# A nanobody against a bacterial response regulator

The target was a putative bacterial two-component response regulator, possibly a single domain of it. The binding site spanned several helices, neighbouring loops and a short stretch of strand.

Target sequence: MPAKVLIVDDEANIVISLEFLMQQAGYEVAIARNGEEALEQIENFRPDLILLDVMLPGVNGFDILQRVRQHASLHELPVIMLTAKGREVEVTKGLALGANAYITKPFSTRNLLEEVRRQLDACRQMDADKKHETLTD

Starting nanobody (VHH): QVQLVESGGGLVQPGRSLRLSCAASGYTLSYGNIAWYRQAPGKQRELVASILLNDQTVYADSVKGRFTISRDNGKNTVYLQMNSLKPEDTAVYYCNVQARNYWGQGTQVTVSS

The two are predicted to dock like this:
């Protein structure tokens, strides 16, 4: 089954570009343009990875990240932040809250695709190790 | 069971260097982001440095240019090289696996004349 990527960003041009790139890479994609939509899609779409703009109207991206990390079953879900150049304080805050990586806008197609693949692969390896540890208990 | 063990702390004079180590067992450090935090007496724990899965590094402004985080996947160990130490660097330093919220017990660094 293809991995499921949730895109959370309110900028139409960014969303169009990300959706195209993720679909061309073979991922199933859902879109949220604000924090409320993101929370709904996390429950309904059940993504394997989130691309998250932290500067959203309404419920901001840091609140979404915290909710994911406090979730009973989704707290290890990979979250890649989308950030503007010159926003180092937000990058540091997001990483401290548990974001897995960041990508600066405007983004490189290659770097975006490599980072998404890297995060999904690492999550699968970590899940495999966790299942082994549980069975040996 | 996951264990993180910090070592390399101590008492040093200002301007000197220390190298902290964080050795992991029960978790493969190449799977995610590893960070060093510090907590001085009476202050909140603060991020010092992080090394990401893609080997990008992030530093607090107060340590940029003086501290270097690195990872040796063969030894399952993360390091913090601390150069040009200042009294304000005095703190307990903690290693952290951010994706799993695993923490070590910390190592004391004291920078004093």
């Amino acid at each position: 089954m293809p991995a499921k990527v949730l895109i959370v960003d309110d900028e139409a041009n960014i969303v169009i570009s990300l959706e195209f790139l993720m679909q061309q890479a073979g991922y199933e994609v859902a879109i949220a343009r604000n924090g409320e939509e993101a929370l709904e899609q996390i429950e309904n779409f059940r993504p394997d990875l989130i691309l998250l703009d932290v500067m959203l109207p309404g419920v901001n991206g840091f609140d979404i990240l915290q909710r994911v990390r406090q979730h009973a079953s989704l707290h290890e879900l990979p979250v890649i932040m989308l950030t503007a150049k010159g926003r180092e304080v937000e990058v540091t805050k997001g990483l401290a809250l548990g974001a897995n990586a960041y990508i600066t806008k405007p983004f490189s197609t290659r770097n975006l695709l490599e980072e998404v693949r890297r995060q999904l692969d690492a999550c699968r390896q970590m899940d495999a190790d966790k299942k082994h540890e549980t069975l040996t208990d | 069971q996951v264990q993180l063990v910090e070592s390399g702390g101590g008492l040093v004079q200002p301007g000197r260097s220390l190298r902290l180590s964080c050795a992991a067992s029960g978790y493969t450090l190449s799977y995610g982001n590893i960070a060093w935090y510090r907590q001085a007496p009476g202050k909140q724990r603060e991020l010092v440095a992080s090394i990401l899965l893609n080997d990008q590094t992030v530093y607090a402004d107060s340590v940029k240019g003086r501290f270097t985080i690195s990872r040796d996947n063969g030894k399952n160990t993360v390091y913090l090289q601390m150069n040009s130490l200042k009294p304000e660097d005095t703190a307990v330093y903690y290693c952290n696996v951010q994706a799993r919220n695993y923490w070590g017990q910390g190592t004391q660094v004291t920078v004093s004349s």

Numbering runs sequentially along each chain, without an antibody scheme. All structures and binding changes were computed, and none was checked by measurement. Each mutant was built on and compared with the baseline, the best design up to that point.

## CDR1 and CDR2 near the target's Asn100 loop

The first mutant was N33D/V58T. Binder Asn33 had rested against target Asn100 and hydrogen-bonded to its backbone, while binder Val58 touched target Leu95. The predicted verdict was greatly reduced binding. No reliable pose emerged, and this mutant could not separate the two mutations' effects.

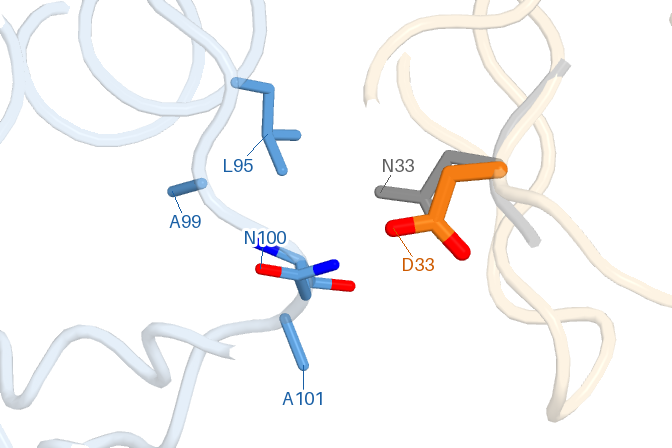
N33D overlaid on the baseline pose, with the old side chain gray, the new one orange, and target Leu95, Ala99, Asn100 and Ala101 blue. Dashes in these pictures mark polar contacts in a single prediction; the discussion ignores those that don't recur across predictions.

N33W replaced the same partner of target Asn100 with a large aromatic ring. Afterwards, the binder was predicted to hold on far more loosely than the baseline. Again the pose was uncertain, though tryptophan may have been too bulky beside the target's backbone.

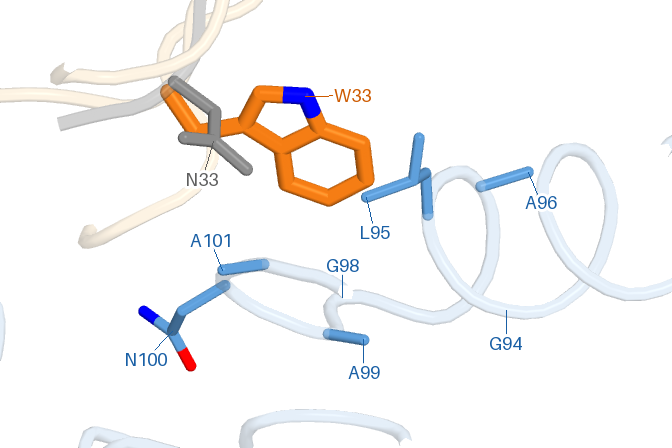
N33W overlaid on the baseline pose near target Leu95, Gly98 and Asn100.

N33D alone turned the amide facing target Asn100 into a similarly sized carboxylate. Predicted recognition was much poorer, so this mutation was damaging even without V58T. No dependable pose was found, but aspartate's side chain cannot donate a hydrogen bond, suggesting that the position needed a compact donor.

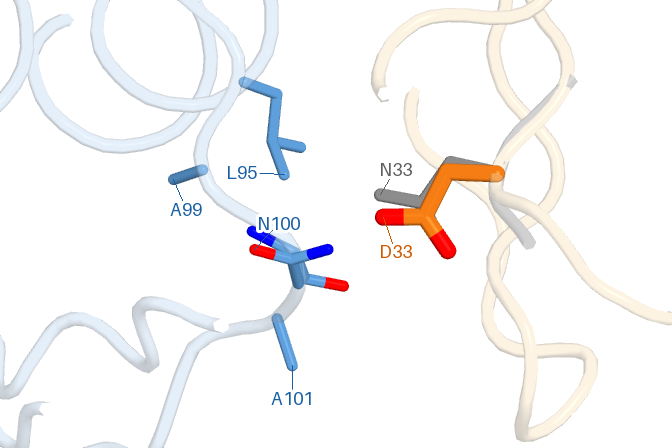
N33D alone, overlaid on the baseline pose near target Leu95, Ala99, Asn100 and Ala101.

## CDR1 and CDR3 around target Met126 and Asp129

Y27R replaced a binder tyrosine that had lain against target Met126. The computed verdict was improved binding, and this became the baseline. Arg27 contacted target Gln125 and formed a salt bridge with target Asp129, which probably explained the gain. Elsewhere, binder Ala99 reached target Arg69, and binder Arg100 traded its salt bridge with target Glu76 for a hydrogen bond to that residue's backbone.

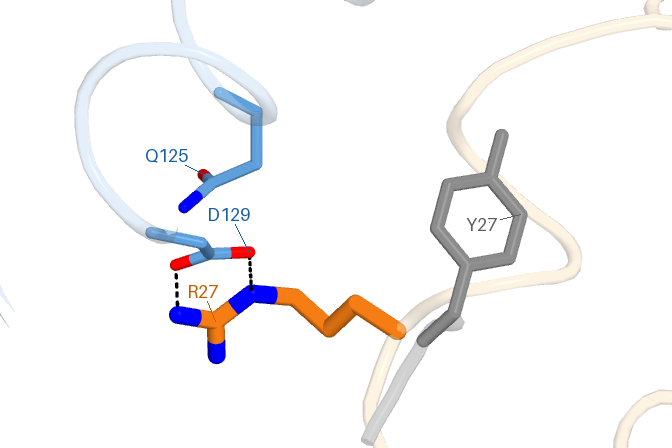
Y27R near target Gln125 and Asp129, with the old binder overlaid on the new pose.

I34T/A99G changed binder Ile34, which had no persistent target contact, and binder Ala99, which touched target Arg69 and Gly98. The binder was expected to hold on more tightly, and both mutations were kept. Thr34 made no lasting contact either, and Gly99 only grazed target Glu76 and Met126, so the contacts did not explain the gain.

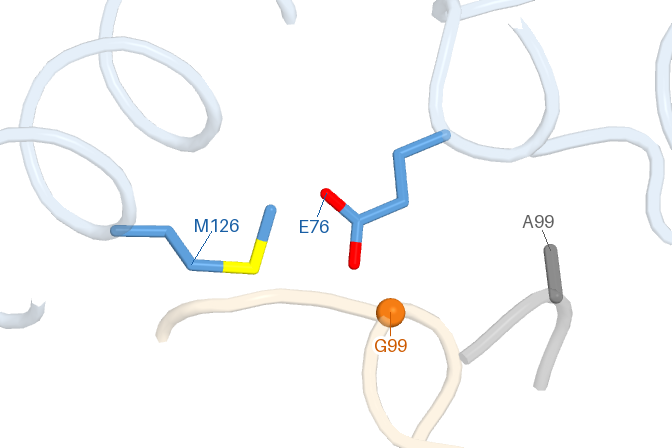
A99G near target Glu76 and Met126, with the old binder overlaid on the new pose.

Y31F removed the hydroxyl from binder Tyr31, which had packed against target Met126 and Asp129 and hydrogen-bonded to the latter. Modelled recognition was poorer. Phe31 kept the packing and added target Gln125, but the hydrogen bond was gone, the likeliest cause. Binder Asn54 also lost contact with target Arg118.

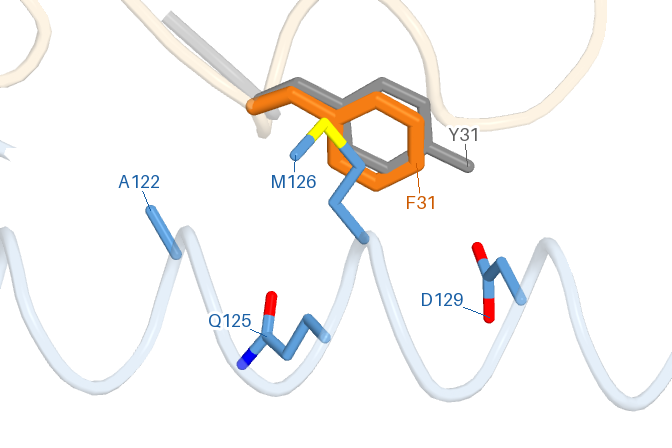
Y31F beside target Ala122, Gln125, Met126 and Asp129.

## CDR2 at target Arg118, CDR3 at target Glu76

L53I/G99F altered binder Leu53, which lay against target Arg118, and binder Gly99, which brushed target Glu76 and Met126. The predicted verdict was reduced binding. Ile53 kept its contact, while Phe99 merely skimmed Glu76. Either the altered branching or the added bulk could have been responsible.

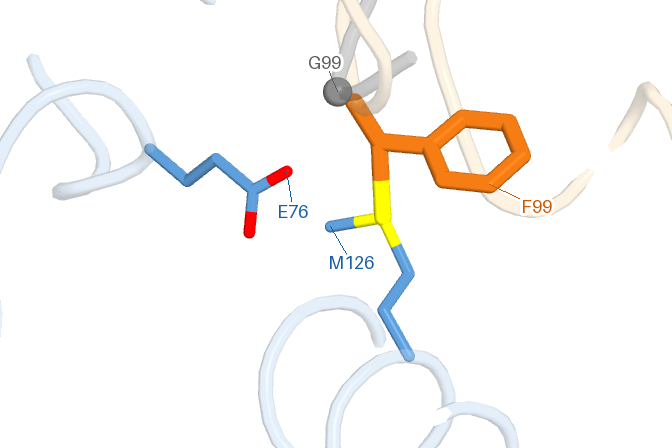
G99F near target Glu76 and Met126.

L53A shortened the leucine against target Arg118 to a methyl group. The computed hold was far looser than the baseline's. Ala53 hardly reached Arg118, and binder Arg27 lost its contacts with target Gln125 and Asp129. A larger hydrophobic side chain probably helped seat the binder by leaning on the target arginine's aliphatic stem.

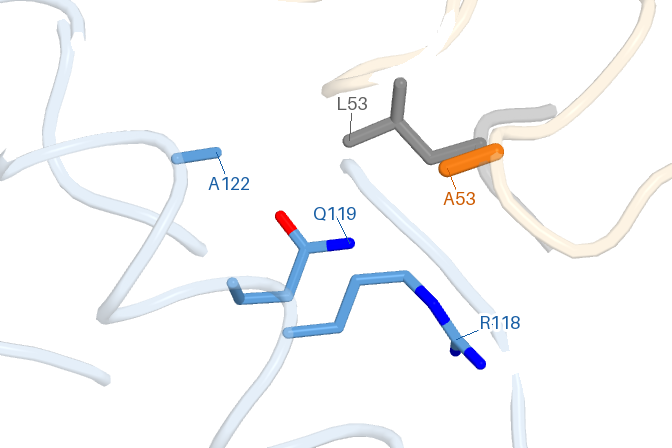
L53A beside target Arg118, Gln119 and Ala122.

## CDR3 and CDR1 between the target's loops and last helix

Q98R replaced a binder glutamine that had touched target Asn100 and hydrogen-bonded to the backbone of target Gly98. Predicted recognition was better, and the mutation joined the baseline. Arg98 bonded to the backbone of target Glu76 and lay against target Met126, while binder Asn101 and Tyr102 gained contacts with those two residues, respectively. The longer side chain may have helped CDR3 span both.

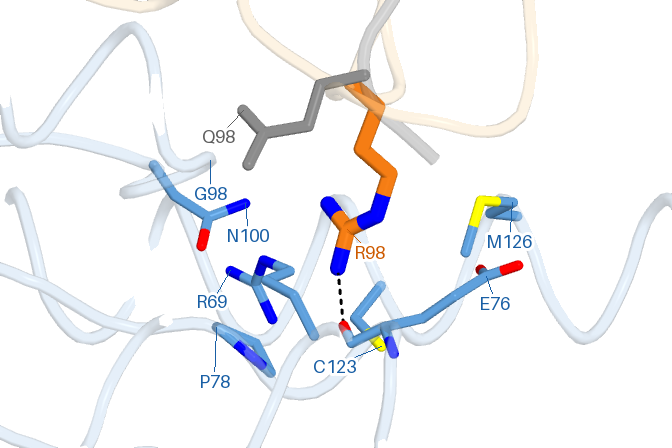
Q98R among target Arg69, Glu76, Gly98, Asn100 and Met126.

R27Y/Y31W changed both binder partners of target Asp129: Arg27, which also touched target Gln125, and Tyr31, which also touched target Met126. The modelled verdict was sharply reduced binding. Tyr27 only brushed Met126, Trp31 lay against Gln125 and Asp129 without a hydrogen bond, and binder Arg98 lost its contacts. Losing both polar links to Asp129 probably mattered, though neither mutation was tested alone on this baseline.

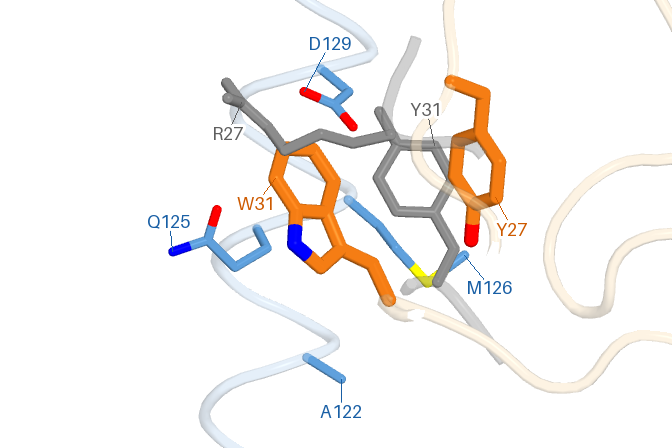
R27Y/Y31W beside target Ala122, Gln125, Met126 and Asp129.

R100P replaced a binder arginine that had contacted target Arg69 and hydrogen-bonded to its backbone. The binder was predicted to hold on more tightly, and this became the baseline. Pro100 sat against target Met126, binder Arg98 shifted to target Gly98, and binder Asn33 bonded to the backbone of target Ala99, although two hydrogen bonds to target Glu76 disappeared. Proline may have stiffened the loop while offering methionine a nonpolar surface.

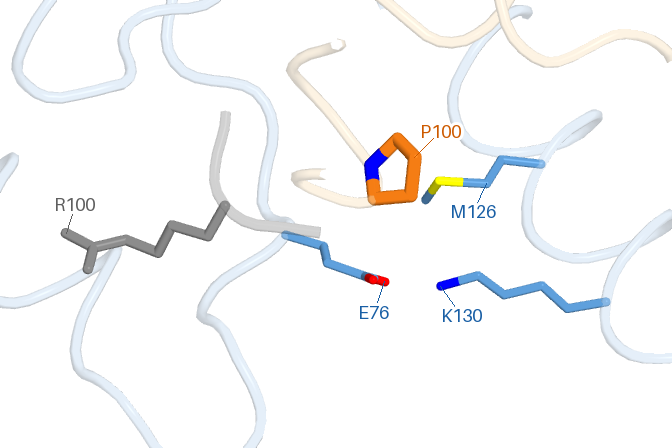
R100P near target Glu76, Met126 and Lys130, with the old binder overlaid on the new pose.

## CDR2 and CDR1 along the helix bearing target Glu115 and Asp129

N54V changed a binder asparagine that had hydrogen-bonded to target Glu115 and touched target Arg118. Computed recognition was much poorer. Val54 still met Arg118 but could not bond to Glu115, and the binder's polar links to target Asp129 also vanished. The amide plausibly helped align the binder along this helix.

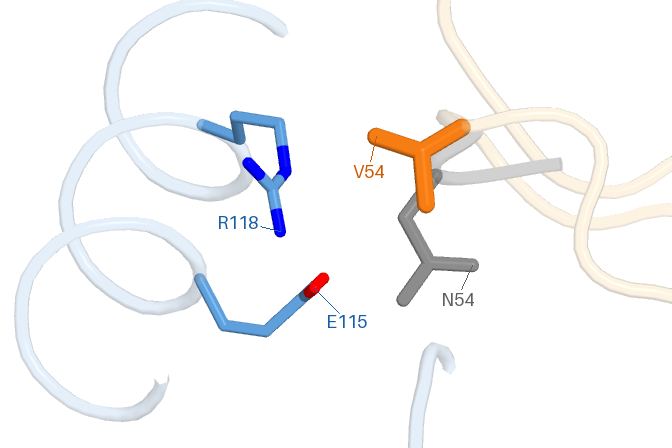
N54V beside target Glu115 and Arg118.

Y31V replaced binder Tyr31, which by now covered target Gln125, Met126 and Asp129 and still hydrogen-bonded to the last. The predicted verdict was greatly reduced binding. Val31 reached only Gln125, apparently too short to replace the ring, and binder Asn33 lost its hydrogen bond.

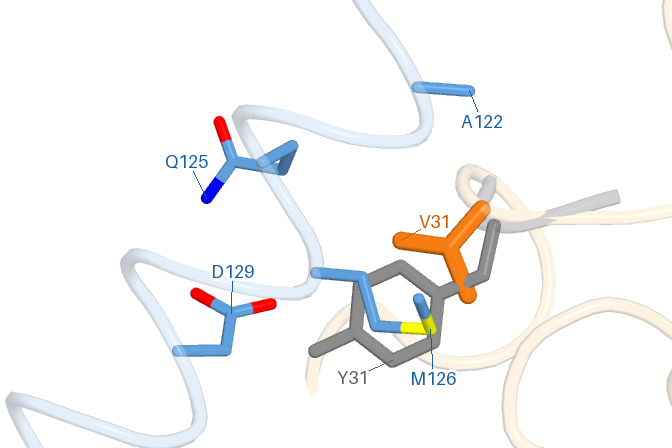
Y31V beside target Ala122, Gln125, Met126 and Asp129.

Y31R put a positive charge where the tyrosine had bonded to target Asp129. The expected hold was far looser than the baseline's. Arg31 formed a salt bridge with Asp129 and touched target Gln125, but missed target Met126. Charge pairing seemingly could not make up for the ring's packing.

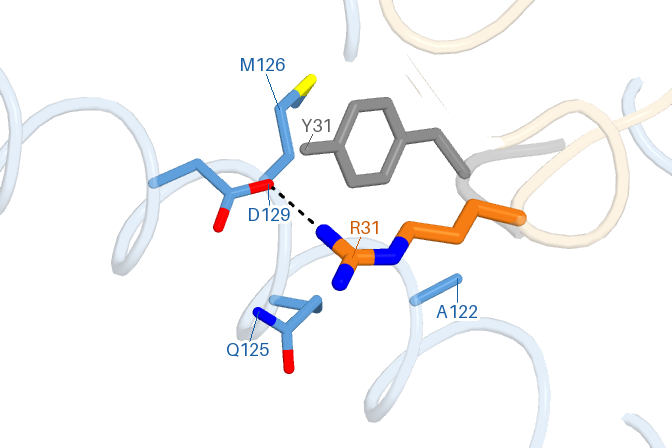
Y31R beside target Ala122, Gln125, Met126 and Asp129.

Y31F/S50R removed the hydroxyl bonded to target Asp129 and enlarged binder Ser50, which had no stable target contact. Predicted recognition was much poorer. Arg50 touched target Leu95 and bonded to its backbone, but Phe31 no longer held any contact. The drop exceeded that for Y31F alone, so Arg50 may have shifted the binder, although the baselines differed.

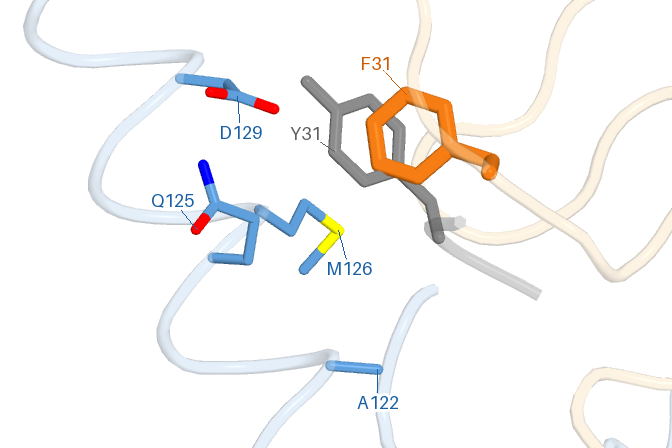
Y31F in the double mutant, beside target Ala122, Gln125, Met126 and Asp129.

Y31K swapped the ring covering target Gln125, Met126 and Asp129 for a flexible, charged chain. The computed verdict was severely reduced binding. Lys31 touched only Gln125, and binder Arg27 lost its salt bridge. As with arginine, positive charge appeared to be no substitute for tyrosine.

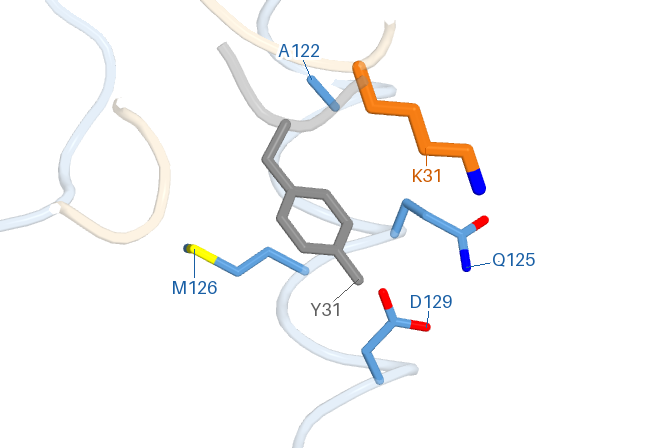
Y31K beside target Ala122, Gln125, Met126 and Asp129.

## The whole interface

The best design carried Y27R/I34T/Q98R/A99G/R100P. It was predicted to bind far better than the starting nanobody, with a confidently modelled interface.

Final sequence: QVQLVESGGGLVQPGRSLRLSCAASGRTLSYGNTAWYRQAPGKQRELVASILLNDQTVYADSVKGRFTISRDNGKNTVYLQMNSLKPEDTAVYYCNVRGPNYWGQGTQVTVSS

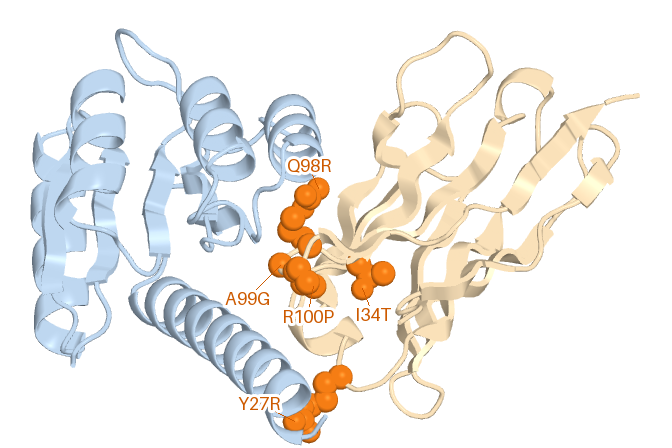
The final complex, with the target pale blue, the binder pale orange and side chains that differ from the start as orange spheres.

The predictions favored a binder that engaged the target's last helix at both ends. At one end, binder Arg27 paired with target Asp129, while binder Tyr31 supplied both aromatic packing and a hydroxyl. At the other, binder Leu53 offered hydrophobic bulk to target Arg118, and binder Asn54 a hydrogen bond to target Glu115.

They also favored a compact, neutral donor at binder position 33, facing the target's loop backbone, and Arg98, Gly99 and Pro100 in CDR3, though glycine's contribution was never separated from that of I34T. They argued against aspartate or tryptophan at binder position 33, alanine at 53, valine at 54, and every tested replacement for Tyr31, even one that added a salt bridge.